The starting design, a 65-residue minibinder, lay with its first two helices against a bacterial addiction module antidote protein of the HigA family.

Target: MLKRGMRPAHPGALIKETIDGLKEETGHTYTQAEIAKGLGVTRKTLSNILNEHQGISSEMCVRLSEAFGTSAEFWLNVQRNYDLWHAERNVERKNIRQFWPLEVNSLQPI

Starting design: MAFARRVVNYHLPLFKEAVKKSKSEEEVKEYYEDFLENLKDLVGMFKGNPEKQKELIDFIIEKLQ

Predicted complex (target, then binder):
Amino acid sequence: MLKRGMRPAHPGALIKETIDGLKEETGHTYTQAEIAKGLGVTRKTLSNILNEHQGISSEMCVRLSEAFGTSAEFWLNVQRNYDLWHAERNVERKNIRQFWPLEVNSLQPI
Amino acid sequence: MAFARRVVNYHLPLFKEAVKKSKSEEEVKEYYEDFLENLKDLVGMFKGNPEKQKELIDFIIEKLQ
């Protein structure tokens, strides 16, 4: 029933904000190569994520959580929200068989 | 807390832009709900530290004004 929503952030955008925050908090500017090495991934993988060409895996969520002091679930949910938003907009429902039709909740306000 | 504030500041201008371009009160309500949903997990990370969680919530509320 949700027809439209604000596009969630790509994980790469929030990782970029995190790296910028490291610079502000520590006074030290980390290169992408240093961040990638610290995360245990290739520079190309990090670059693809930062440029929003690639999402993050569950393994990457754990790496990010350890490196940046967050929960792994935070990163996982960021990726999930992004992927679901795109899937909702790209998947045509008209040719999908409804084996168990959803009830319309007509009591919710609009 | 520095990380959390940066995440809020990332989403805030996108939310404000979406509201500005909105064509109905229904879209504004949806954008508001989506904005809060985007920050729910961030706020939830501070569940074990109510003082910091309140600080973050207060920051978000201040920024929405």

All structures and changes in binding described here were predicted by computer, and none was measured.

On the binder's first helix, F3 nestled among target T18, T70, F74 and W75, while R6 formed salt bridges with target E17, D20 and E24. Binder F15, Y31, D34 and F35 gathered around M6 in a target loop, and binder L42 and M45 leaned on target F74.

The first trial made the swap A18S, at a first-helix alanine that grazed target M6. It came out level with the starting design in the prediction and was not kept. Serine grazed the same methionine, its hydroxyl apparently adding nothing.

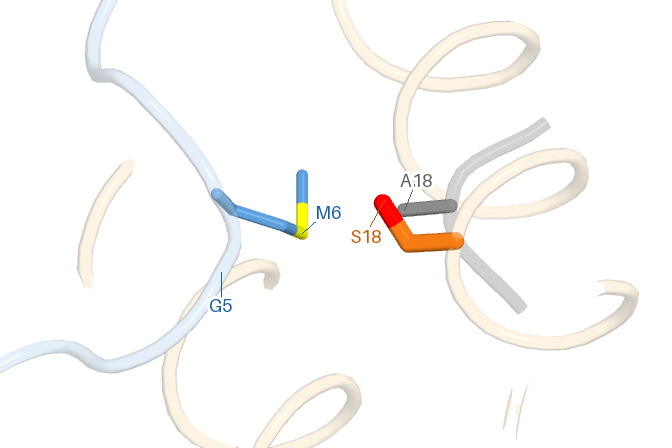
A18S beside target G5 and M6, with the old side chain gray, the new one orange and target residues blue. These views use one predicted model apiece and draw its polar contacts as dashes; the description keeps to bonds found in a majority of the models.

F35L+N38D changed the second helix, where F35 rested on target M6 and N38 brushed target M6 and P8. The pair came out ahead in the prediction and became the best design so far. L35 hardly reached the methionine, but D38 formed a salt bridge with target R4. The new charge pair may have outweighed the lost packing, though neither swap was tried alone.

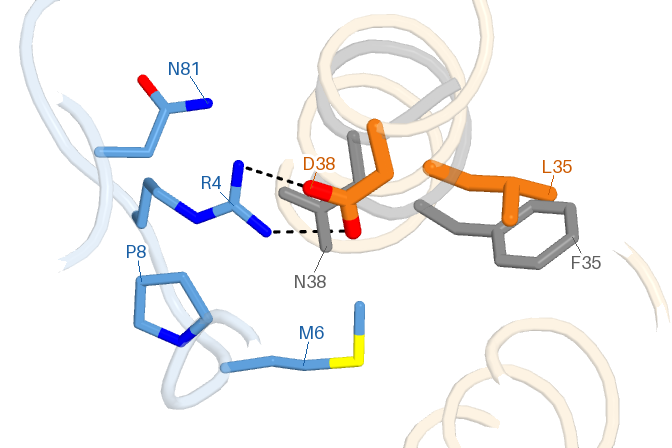
F35L+N38D with target R4, M6, P8 and N81.

F3L+E37F replaced the phenylalanine lying among target T18, T70, F74 and W75, and a glutamate that touched target M1 and paired with target R80. The prediction put this design behind. It yielded no reliable bound arrangement, so contacts could not explain the result.

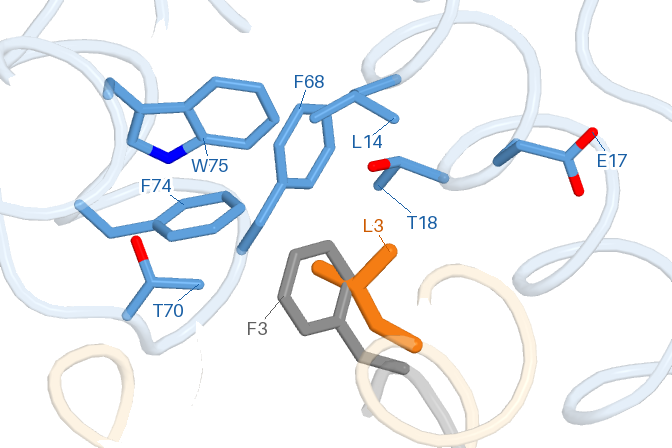
F3L with target L14, E17, T18, F68, T70, F74 and W75.

L42V shortened a second-helix side chain lying against target F74. It came out ahead and was carried forward. Valine still met the ring, and binder M45 regained an earlier contact with target S71, so the smaller residue may have let the helix settle more snugly.

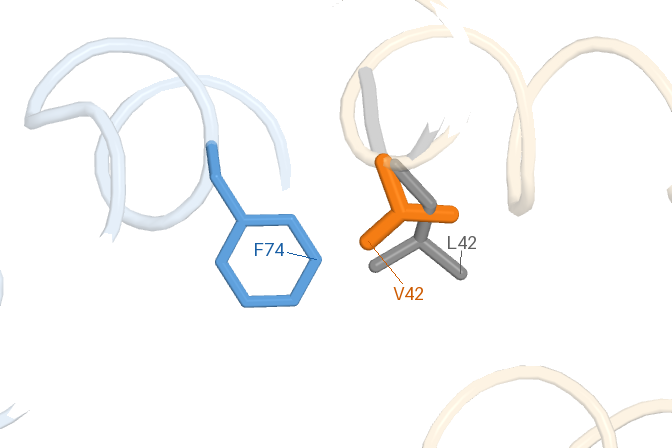
L42V beside target F74.

In E37G+K40A+V42L, the glutamate had paired with target R80, the lysine had sat near that same positive charge, and the valine had touched target F74. This combination fell behind in the prediction. G37 and A40 made no lasting contact, and although L42 reached target F74, binder F3 lost target F74 and W75. The missing salt bridge or the return to leucine could have been responsible.

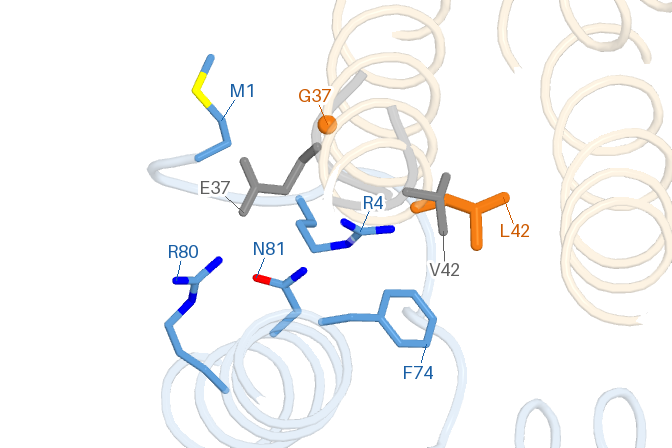
E37G and V42L with target M1, R4, F74, R80 and N81.

V7M+Y10H+P13M altered the first helix, where V7 touched target F74, Y10 covered target A9, A13, L14 and E17, and P13 had no stable partner. The design came out far ahead and became the best so far. M7 reached target L14, F74 and W75, while binder F3 relinquished the two aromatic residues. H10 lay on target L14 and hydrogen-bonded to target E17, and M13 stayed clear. Flexible M7 plausibly filled the hydrophobic patch better, and removing proline may have regularized the helix, but the contributions were not separated.

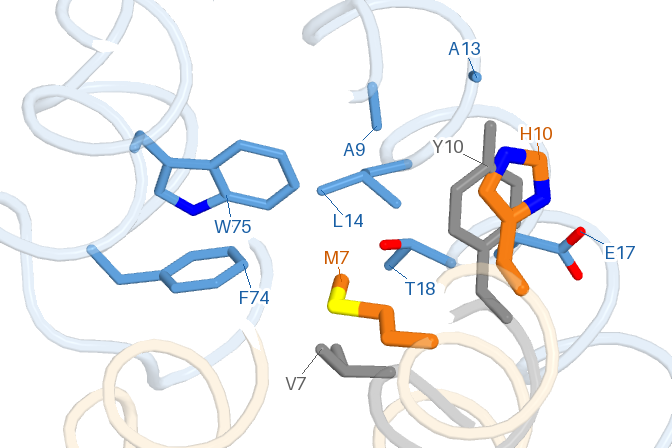
V7M and Y10H with target A9, A13, L14, E17, T18, F74 and W75.

L14W+Y31I exchanged a leucine on target A9 and a tyrosine on target G5 and M6. The prediction left it far behind. W14 met target M6 and R7, hydrogen-bonding to the latter's backbone, but I31 kept only target M6, which binder F15 no longer reached. The added contacts apparently could not offset a disturbed aromatic cradle around the methionine.

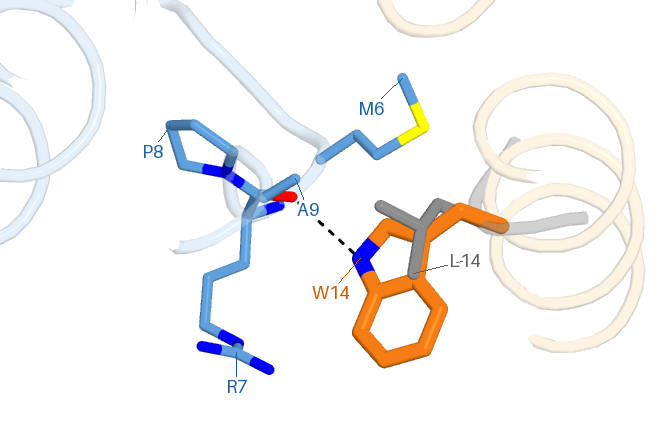
L14W with target M6, R7, P8 and A9.

F15I+Y31E replaced two rings that touched target M6, the tyrosine also covering target G5. This pair came out far behind. E31 still met the methionine, I15 only skimmed it, and binder E30 lost a hydrogen bond to the backbone of target G5. A smaller side chain and a carboxylate probably sheltered the nonpolar methionine poorly.

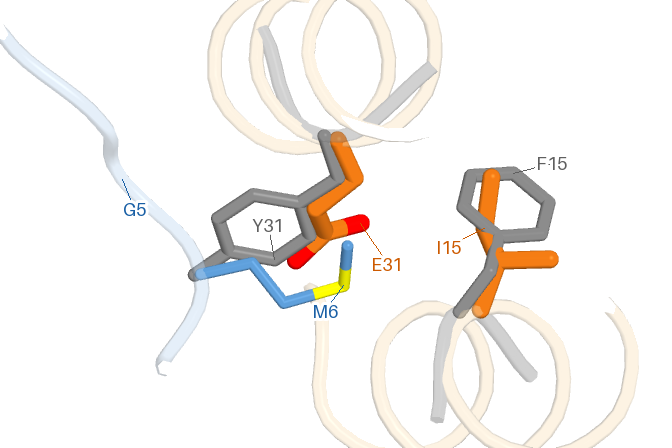
F15I+Y31E with target G5 and M6.

A18S+K20A+E37G involved an alanine now resting on target M6 and two residues without persistent target contacts. The prediction was essentially unchanged, and the swaps were set aside. S18 brushed target M6 and R7, while A20 and G37 stayed free, suggesting peripheral positions.

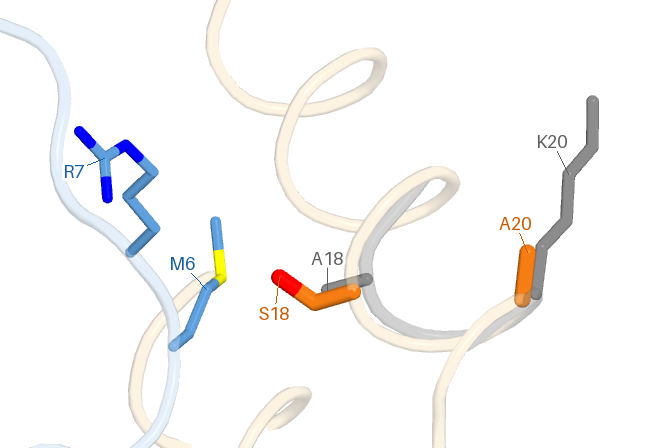
A18S and K20A with target M6 and R7.

In D34E+K47R, the aspartate had lain against target R4 and M6 and hydrogen-bonded to the backbone of target G5 and M6, while the loop lysine had grazed target S71. The trial came out level and was not adopted. E34 preserved the aspartate's contacts, and R47 brushed target E73. Either length of acid seemed able to hold the target loop.

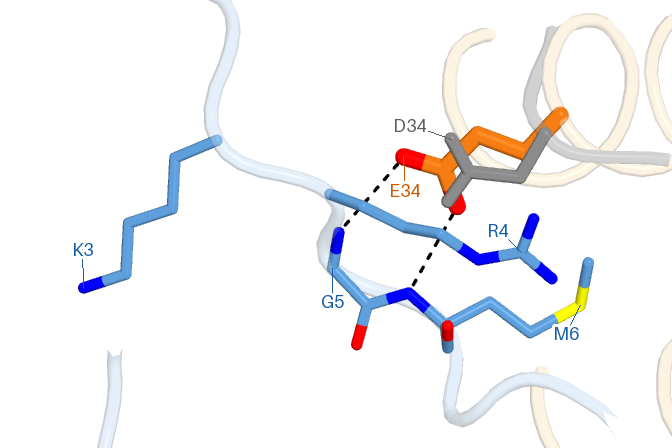
D34E with target K3, R4, G5 and M6.

Y31W+D41P+M45F ran along the second helix. Y31 had covered target G5 and M6, D41 had skimmed target F74, N77, R80 and N81, and M45 had touched target T70 and F74, with a backbone hydrogen bond to target S71. The design came out behind. Both new rings kept their predecessors' packing partners and P41 met target F74, but the backbone bond vanished, as did binder H10's hold on target E17. Proline, which cannot donate a helical hydrogen bond, may have distorted the fit.

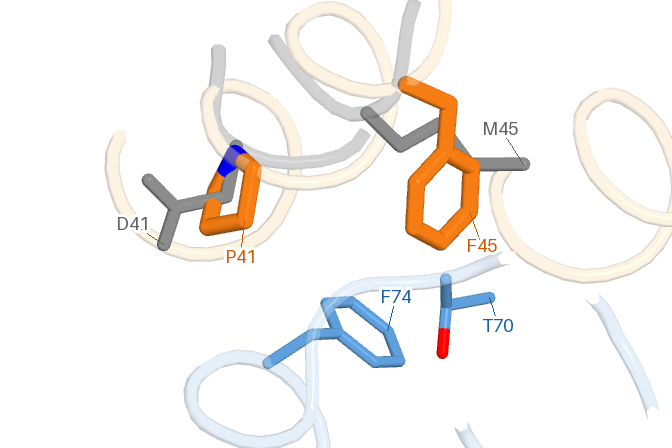
D41P and M45F with target T70 and F74, the old binder superimposed on the new pose.

R6K+H11N+D41N changed the arginine bridging target E17, D20 and E24, a histidine grazing target A9 and L14, and the lightly engaged aspartate near target F74. In the prediction it finished behind. N11 brushed target A9, and N41 gained hydrogen bonds to target N77 and the backbone of target F74, but K6 bridged only to target E24. Lysine probably could not span the acidic cluster as arginine's broad guanidinium group had.

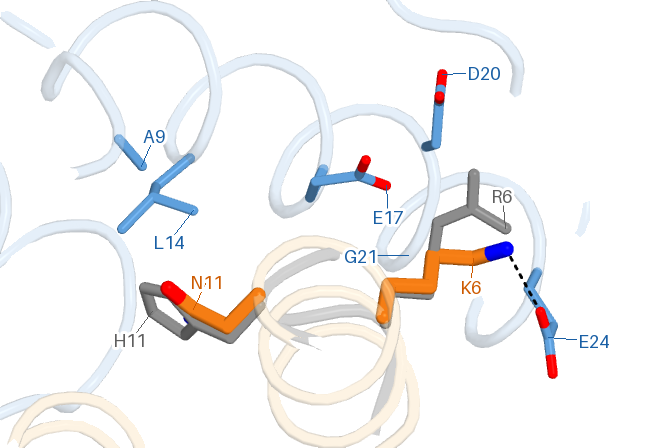
R6K and H11N with target A9, L14, E17, D20, G21 and E24.

L14Y put a ring in place of the binder leucine on target A9. It came out behind. Tyrosine touched the same alanine, and binder H11 now rested on target L14, so the contacts offered no clear explanation.

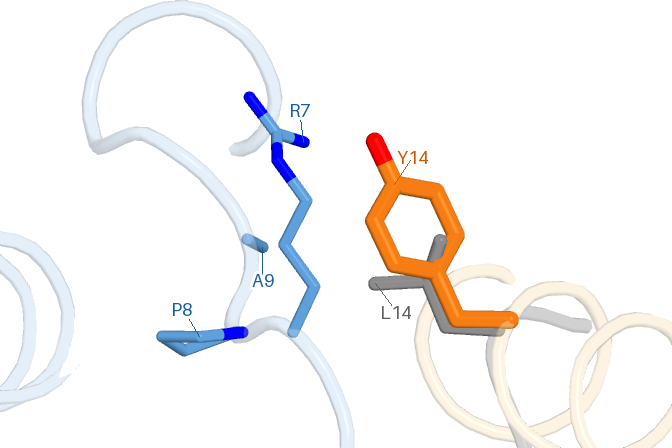
L14Y with target R7, P8 and A9.

A18S+K40A changed the alanine on target M6 and a lysine with no regular partner. The result was level with the best design so far, which stood. S18 kept the methionine contact and A40 made none, consistent with a largely undisturbed interface.

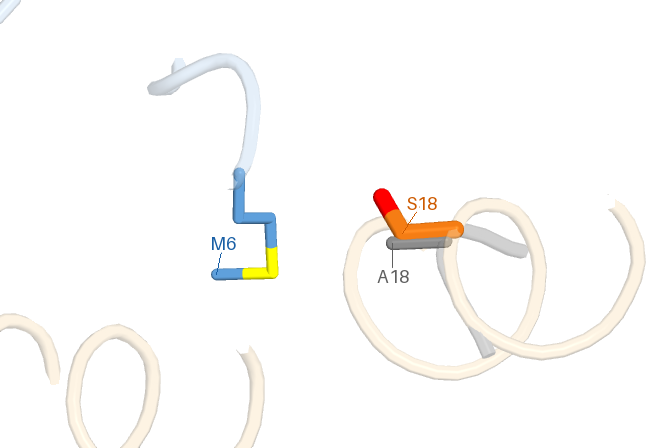
A18S beside target M6.

S22A+E37G+K40A altered a loop serine and two second-helix residues, none in sustained contact with the target. It came out neither ahead nor behind and was not retained. The replacements also stayed off the target, which likely explained the indifference.

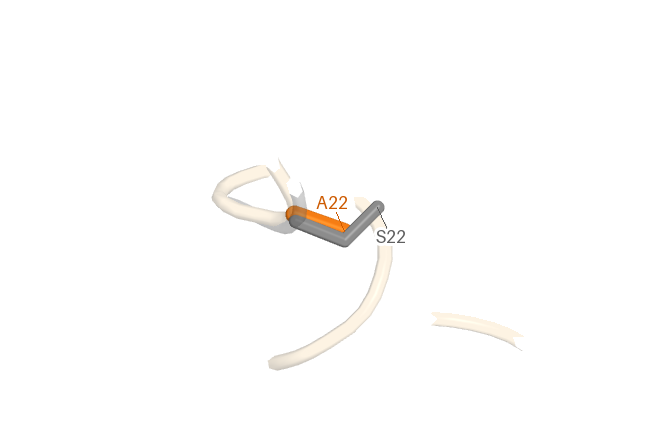
S22A, with no target residue near enough to draw.

A4P+A18S+I57T changed the alanine on target M6 along with first- and third-helix residues lacking stable target contacts. This set came out ahead in the prediction and was kept. P4 and T57 stayed unengaged, S18 brushed target M6 and R7, and binder H10 lost its hydrogen bond to target E17. These contacts did not explain the gain, and earlier trials containing A18S had been level.

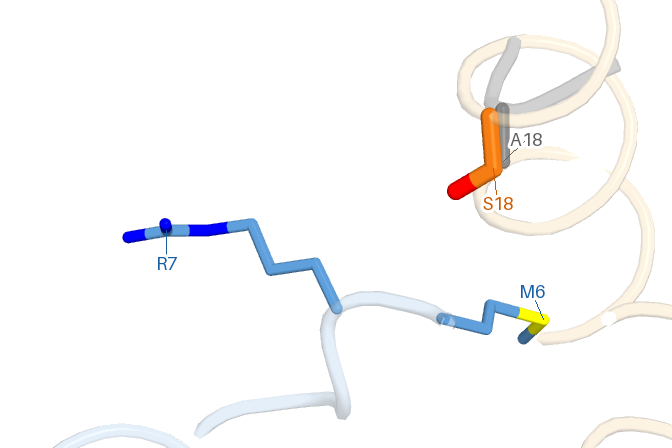
A18S with target M6 and R7.

R6H+H10W+K47R replaced the arginine paired with target E17, D20 and E24, the histidine on target L14 and E17, and the lysine skimming target S71 and E73. The prediction placed it far behind. W10 spread onto target A9 and A13 as well, and R47 grazed target E73, but H6 offered a hydrogen bond to target E24 in place of the salt bridges. A short, mostly neutral histidine facing the acids was the likeliest cause, although it was not tested alone.

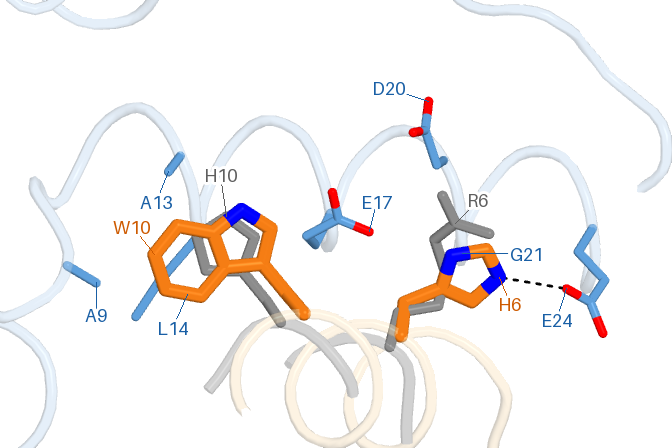
R6H and H10W with target A9, A13, L14, E17, D20, G21 and E24.

The best design overall carried A4P+V7M+Y10H+P13M+A18S+F35L+N38D+L42V+I57T. It came out far ahead of the start, with a confidently predicted interface.

Final design: MAFPRRMVNHHLMLFKESVKKSKSEEEVKEYYEDLLEDLKDVVGMFKGNPEKQKELTDFIIEKLQ

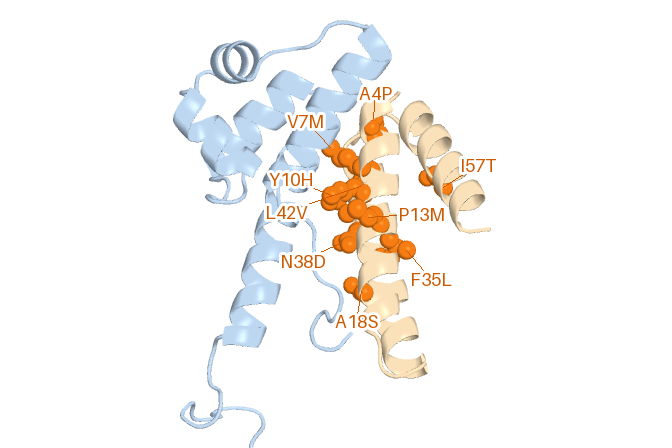
The final complex, with the target pale blue, the binder pale orange and side chains that differ from the start as orange spheres.

The predictions favored a binder that engaged three parts of this target. Facing the acids E17, D20 and E24 on the target helix, they preferred binder R6 to designs with lysine or histidine, accompanied by H10 against target L14 and E17. On the largely hydrophobic surface of target L14, T18, T70, F74 and W75, they favored binder F3 and flexible M7 and M45, with compact valine rather than leucine at position 42. Along the target's N-terminal loop, they favored binder F15 and Y31 around target M6, an acid at position 34 to hydrogen-bond with the backbone, D38 opposite target R4, and leucine at position 14 against target A9.

Designs fared worse in the prediction with large rings at binder position 14, without the rings at 3, 15 or 31, or with proline at 41, although most of that evidence came from combined swaps. Extra contacts did not rescue designs that gave up salt bridges to the acidic cluster or loosened the enclosure of target M6.